The surface this binder covers is a mix of loops and short helices, with exposed aromatic rings set among acidic and polar side chains. It belongs to an SH2 domain-containing protein from Tigriopus californicus.

Target sequence: MGSGFSVDKETYIAKENFTPLVGESDDPNNKVLKIRKGDKLILKRAIPPNDPGPSDDGKWKAPPDYERHREALEDFGDKVYYMMNTRTKQKGFIPRSYVAKDGTLECQDWYFGNTKRTQAMHFLSYPFNTDGSFLVRDSEKPDCYALTIKVFQNSKFTCKNYLIKQDHGKTFYISER

The starting design is a minibinder of 70 residues: MEPSIQLRRKKREAIVRDEDTGEVIILKVDDLDEAFEKIYEFFGADNPENKRRAWKAAQLLYQLLQREEQ

All structures here are computed, and every statement about binding is a prediction drawn from a modeled interface, not a measurement. Each step edits the working design, meaning the best so far, and is compared with it. Edits always refer to the binder.

Step 1 makes E2D, L7M, I15K and R67K. Binder Glu2 hydrogen-bonds through the backbone to target Asn17, Leu7 only grazes the target, and Ile15 and Arg67 rest on target Leu21 and Ser97, respectively. The variant ranks far worse and is dropped. The model cannot place it reliably, so its contacts are unknown. A charged lysine may suit a leucine neighbor poorly, but any of the edits could be responsible.

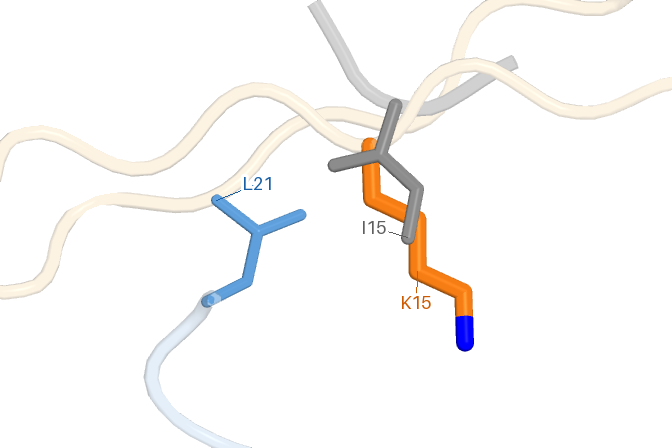
I15K near target Leu21, overlaid on the earlier pose, with the old side chain gray, the new one orange and target residues blue. Throughout, dashed lines are the polar contacts of just the one model drawn; the text follows the consensus of the predictions, so the two can differ.

Step 2 makes Y40Q and Y62F. Binder Tyr40, in the first helix, lies against target Phe128. Tyr62, in the second, sits on target Phe112 and Phe123 and hydrogen-bonds to the backbone of target Gln119. The pair is predicted to boost binding greatly and becomes the working design. Gln40 scarcely reaches the target, while Phe62 keeps both aromatic partners and packs against target Thr115 and Gln119. Removing the hydroxyl may let the ring settle better, although the edits share the credit.

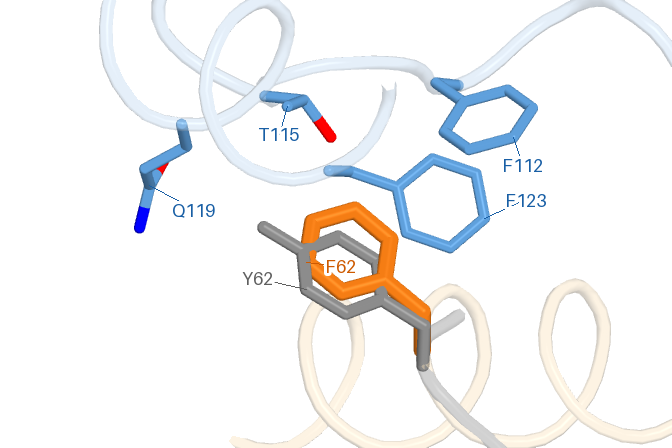
Y62F among target Phe112, Thr115, Gln119 and Phe123.

Step 3 makes L7F and F36V. Binder Leu7, in the first strand, has a backbone hydrogen bond to target Tyr98, and Phe36, in the first helix, spans target Phe123, Tyr126 and Phe128. Predicted affinity decreases, and the edits are discarded. Phe7 makes only glancing contact, and Val36 no longer reaches target Phe123. Valine is probably too small to cover all three rings.

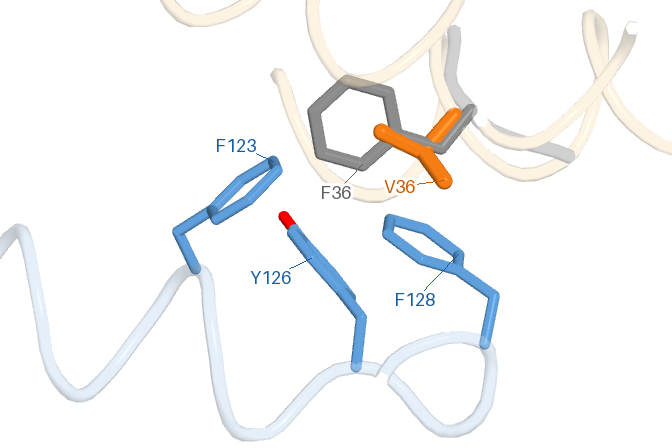
F36V beside target Phe123, Tyr126 and Phe128.

Step 4 makes S4G and K11L. Binder Ser4 leans on target Asn17 from the first strand, and Lys11 forms a salt bridge from a loop to target Asp75. By the model, this variant is far less likely to bind, so it is set aside. No dependable pose emerges. Glycine may loosen the strand, and leucine cannot pair with a carboxylate.

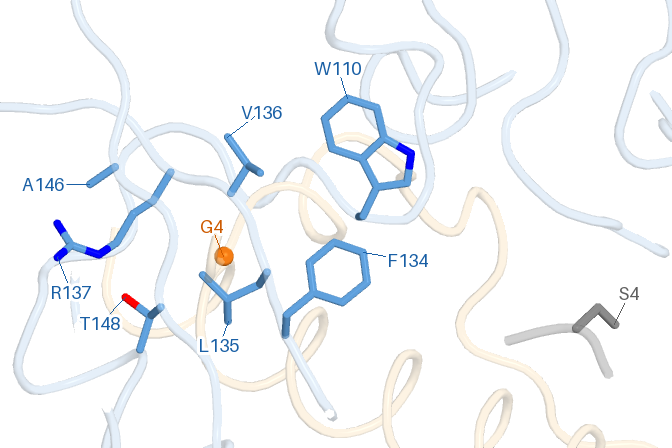
S4G overlaid on the earlier pose, with target residues including Trp110, Phe134 and Arg137.

Step 5 makes R9E and F62T. Binder Arg9, in a loop, makes backbone hydrogen bonds with target Asp75 and Phe76 and a salt bridge with target Asp78. Phe62 lies on target Phe112 and Phe123. The change is predicted to destabilize the complex severely and is not kept. The pose is uncertain, but two explanations are plausible: glutamate brings negative charge to an acidic patch, and threonine offers little surface to the rings.

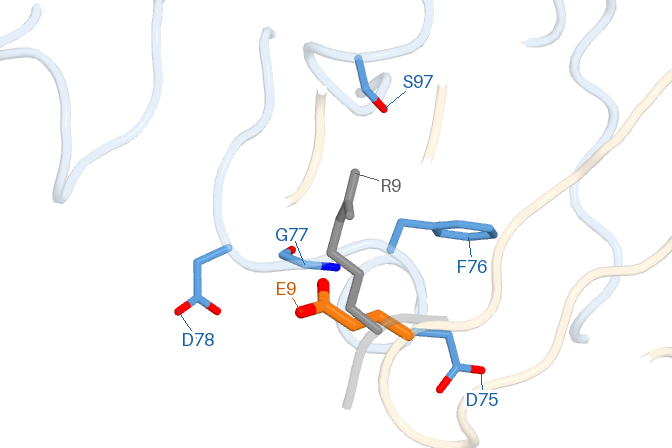
R9E near target Asp75, Phe76, Gly77, Asp78 and Ser97.

Step 6 makes Q6K, E19Q, D33E and L60K. Binder Gln6 packs against target Phe18 and Phe76, and Glu19 bonds to target Thr19 and Arg36. Asp33 hydrogen-bonds to target Tyr126, and Leu60 touches target Glu16. The set is predicted to diminish binding sharply and is dropped. Lys6 and Lys60 form salt bridges with target Glu24 and Glu16, respectively, but Lys60 also approaches the like charge of target Lys37. Gln19 and Glu33 lose their predecessors' polar bonds, and Lys6 leaves the rings. The new bridges apparently cannot repay these costs.

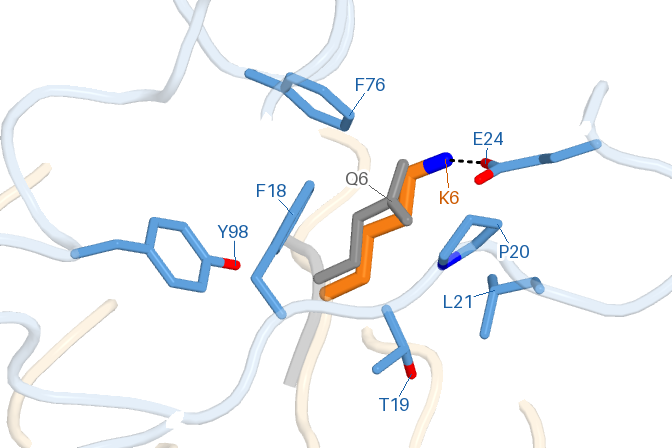
Q6K with target Phe18, Glu24, Phe76 and their neighbors.

Step 7 makes E19Q and F62W. Binder Glu19 reaches from a loop to target Thr19 and Arg36, while Phe62 contacts target Phe112, Thr115, Gln119 and Phe123. This variant ranks worse, leaving the working design unchanged. Neutral Gln19 loses the salt bridge and hydrogen bond, and Trp62, despite its size, loses target Thr115. Either the missing charge or an awkward fit of the larger ring could explain the result.

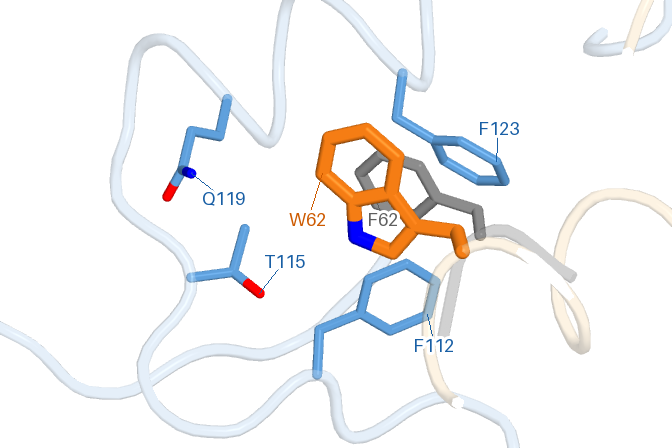
F62W against target Phe112, Thr115, Gln119 and Phe123.

Step 8 makes I5S and E19N. Binder Ile5 has a backbone hydrogen bond to target Tyr98, and Glu19 again starts out paired with target Thr19 and Arg36. Predicted affinity decreases steeply, and neither edit is kept. The model finds no trustworthy placement. Serine favors a strand less than isoleucine does, and asparagine cannot form a salt bridge, so both may contribute.

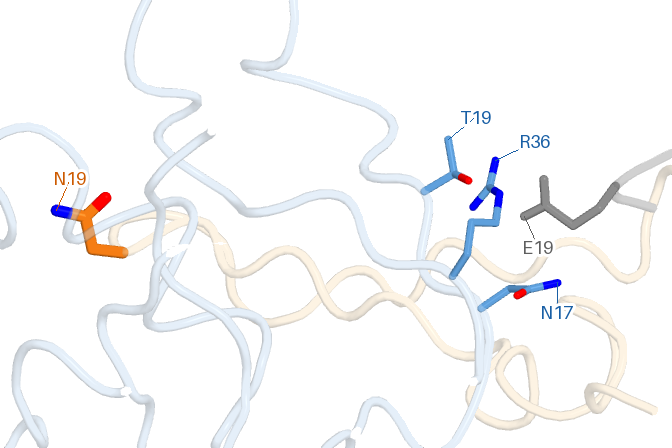
E19N overlaid on the earlier pose, near target Asn17, Thr19 and Arg36.

Step 9 makes R17K and L64R. Binder Arg17, in the second strand, rests on target Thr19, and Leu64, in the second helix, rests on target Tyr98. The pair is predicted to diminish binding and is discarded. Lys17 makes only faint contact. Arg64 stays on target Tyr98 and adds bonds to target Glu16 and Ser97, yet binder Leu7, Arg8 and Arg9 each lose a contact. The local gain may come at the expense of the fit elsewhere.

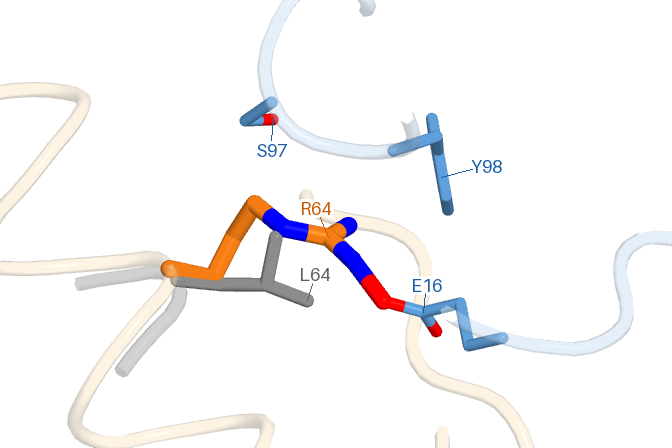
L64R beside target Glu16, Ser97 and Tyr98.

Step 10 makes R8G, R17Q, L64A and Q66N. Binder Arg8 forms a salt bridge with target Asp75, Arg17 touches target Thr19, Leu64 covers target Tyr98, and Gln66 hydrogen-bonds to target Gln119. The result ranks far worse and is not carried forward. Gln17 keeps its contact and Asn66 adds a bond to target Thr115, but Gly8 and Ala64 have no lasting partner. Stripping back those two side chains is the likelier cause.

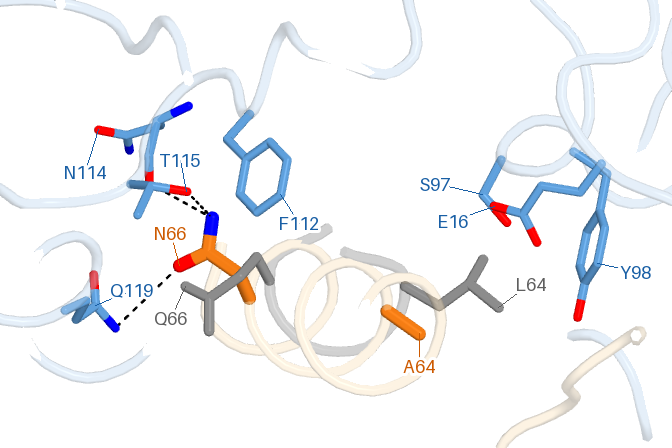
Q66N and L64A with target Ser97, Tyr98, Thr115, Gln119 and nearby residues.

Step 11 makes L27V, K28P, W55Q and L60Q. Binder Leu27 and Lys28, in the third strand, have no regular contact with the target. In the second helix, Trp55 meets target Phe128 and Asn129, and Leu60 touches target Glu16. The set is predicted to stabilize the complex, and it becomes the working design. Val27 and Pro28 stay off the interface, Gln55 preserves both contacts, and Gln60 adds a hydrogen bond to target Glu16. A neutral amide plausibly suits this spot, with target Lys37 nearby, though no edit is tested alone.

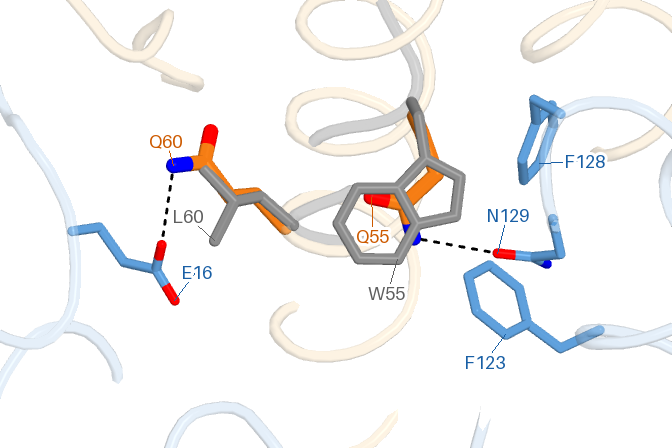
W55Q and L60Q with target Glu16, Phe123, Phe128 and Asn129.

Step 12 makes F62L and E69R. Binder Phe62 occupies its site on target Phe112, Thr115, Gln119 and Phe123, and Glu69 only brushes target Asp78. Predicted affinity is about the same, so the working design stands. Arg69 finds no consistent partner, while Leu62 retains just the two target phenylalanines. Hydrophobic cover of those rings may matter more than being aromatic.

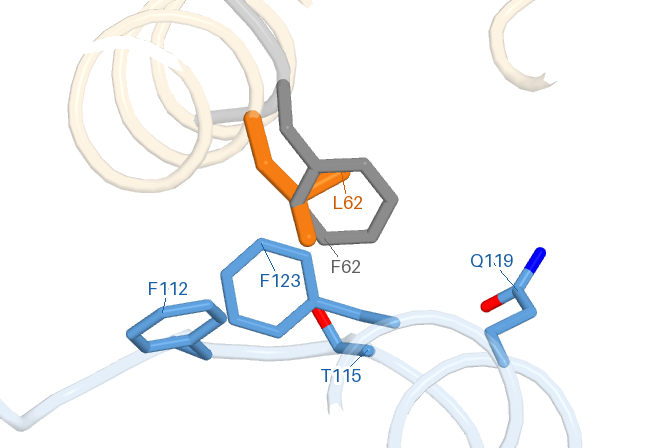
F62L facing target Phe112, Thr115, Gln119 and Phe123.

Step 13 makes L7W and A58N. Binder Leu7 has its backbone bond to target Tyr98, and Ala58, in the second helix, touches target Phe128. The variant ranks about level and is not adopted. Trp7 and Asn58 keep the same contacts, which suggests that both positions have room for some larger side chains.

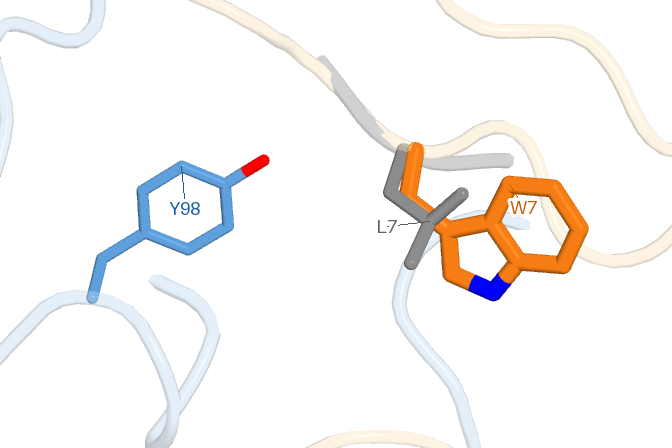
L7W next to target Tyr98.

Step 14 makes D20E and K51I. Neither binder Asp20, in a loop, nor Lys51, in the second helix, touches the target consistently. By the model, the variant is more likely to bind, and it becomes the working design. Glu20 remains free, but Ile51 now packs against target Phe128. Extra hydrophobic cover of this ring is a reasonable explanation, although binder Arg9 also takes over from Arg8 at target Asp75.

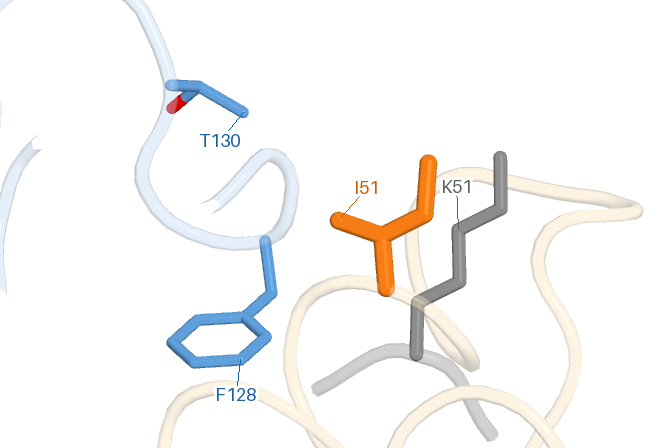
K51I near target Phe128 and Thr130.

Step 15 makes D33E and Q59F. Binder Asp33 hydrogen-bonds to target His122 and Tyr126. Gln59, in the second helix, bonds to the backbone of target Asp109 and touches target Phe112. Predicted binding is essentially unchanged, and the edits are left out. Glu33 loses both hydrogen bonds, while Phe59 trades its bond for packing on target Phe112, Phe123 and Leu124. The gains and losses may simply cancel.

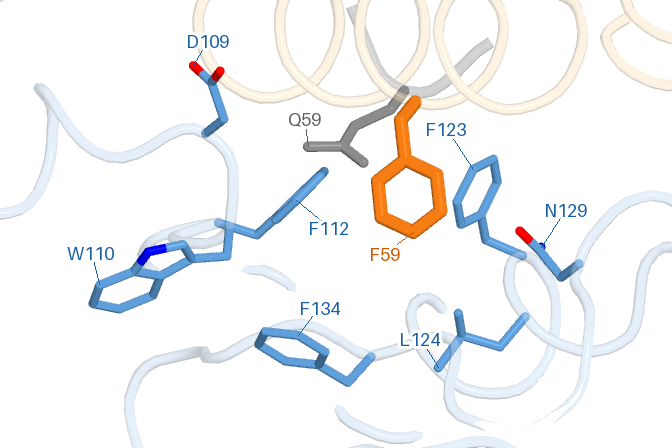
Q59F among target Asp109, Phe112, Phe123, Leu124 and their neighbors.

The best design overall comes from step 14. It carries D20E, L27V, K28P, Y40Q, K51I, W55Q, L60Q and Y62F, ranks far better than the start, and has a confidently predicted interface.

Final sequence: MEPSIQLRRKKREAIVRDEETGEVIIVPVDDLDEAFEKIQEFFGADNPENIRRAQKAAQQLFQLLQREEQ

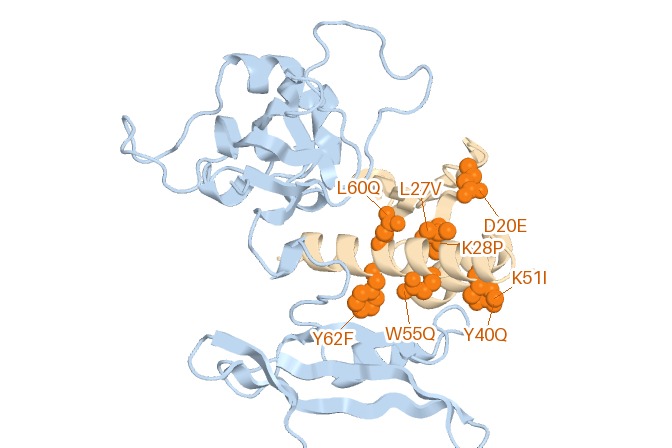
The final complex, with the target pale blue, the binder pale orange and side chains that differ from the start as orange spheres.

Because the edits come in groups, the lessons for single positions are inferences. The predictions favor hydrophobic cover for the target's exposed rings: binder Phe36 across target Phe123, Tyr126 and Phe128, Ile51 on target Phe128, and Leu64 on target Tyr98. At binder position 62, phenylalanine or leucine suits target Phe112 and Phe123.

Around these rings, the predictions favor matched polar groups. Binder Arg9 and Lys10 face target Asp75 and Glu74, Asp33 bonds to target His122 and Tyr126, and Gln55 and Gln60 bond to target Asn129 and Glu16. Binder Gln59 and Gln63 hold the backbone of target Asp109. Glutamate is the safer choice at binder position 19, although it has no steady contact in the final model.

The changes to avoid are those seen in poorly ranked variants: small side chains at binder positions 36, 62 or 64, tryptophan at 62, glycine or serine substitutions in the first strand, negative charge facing the acidic patch, and new positive charges that win a salt bridge while disturbing existing contacts.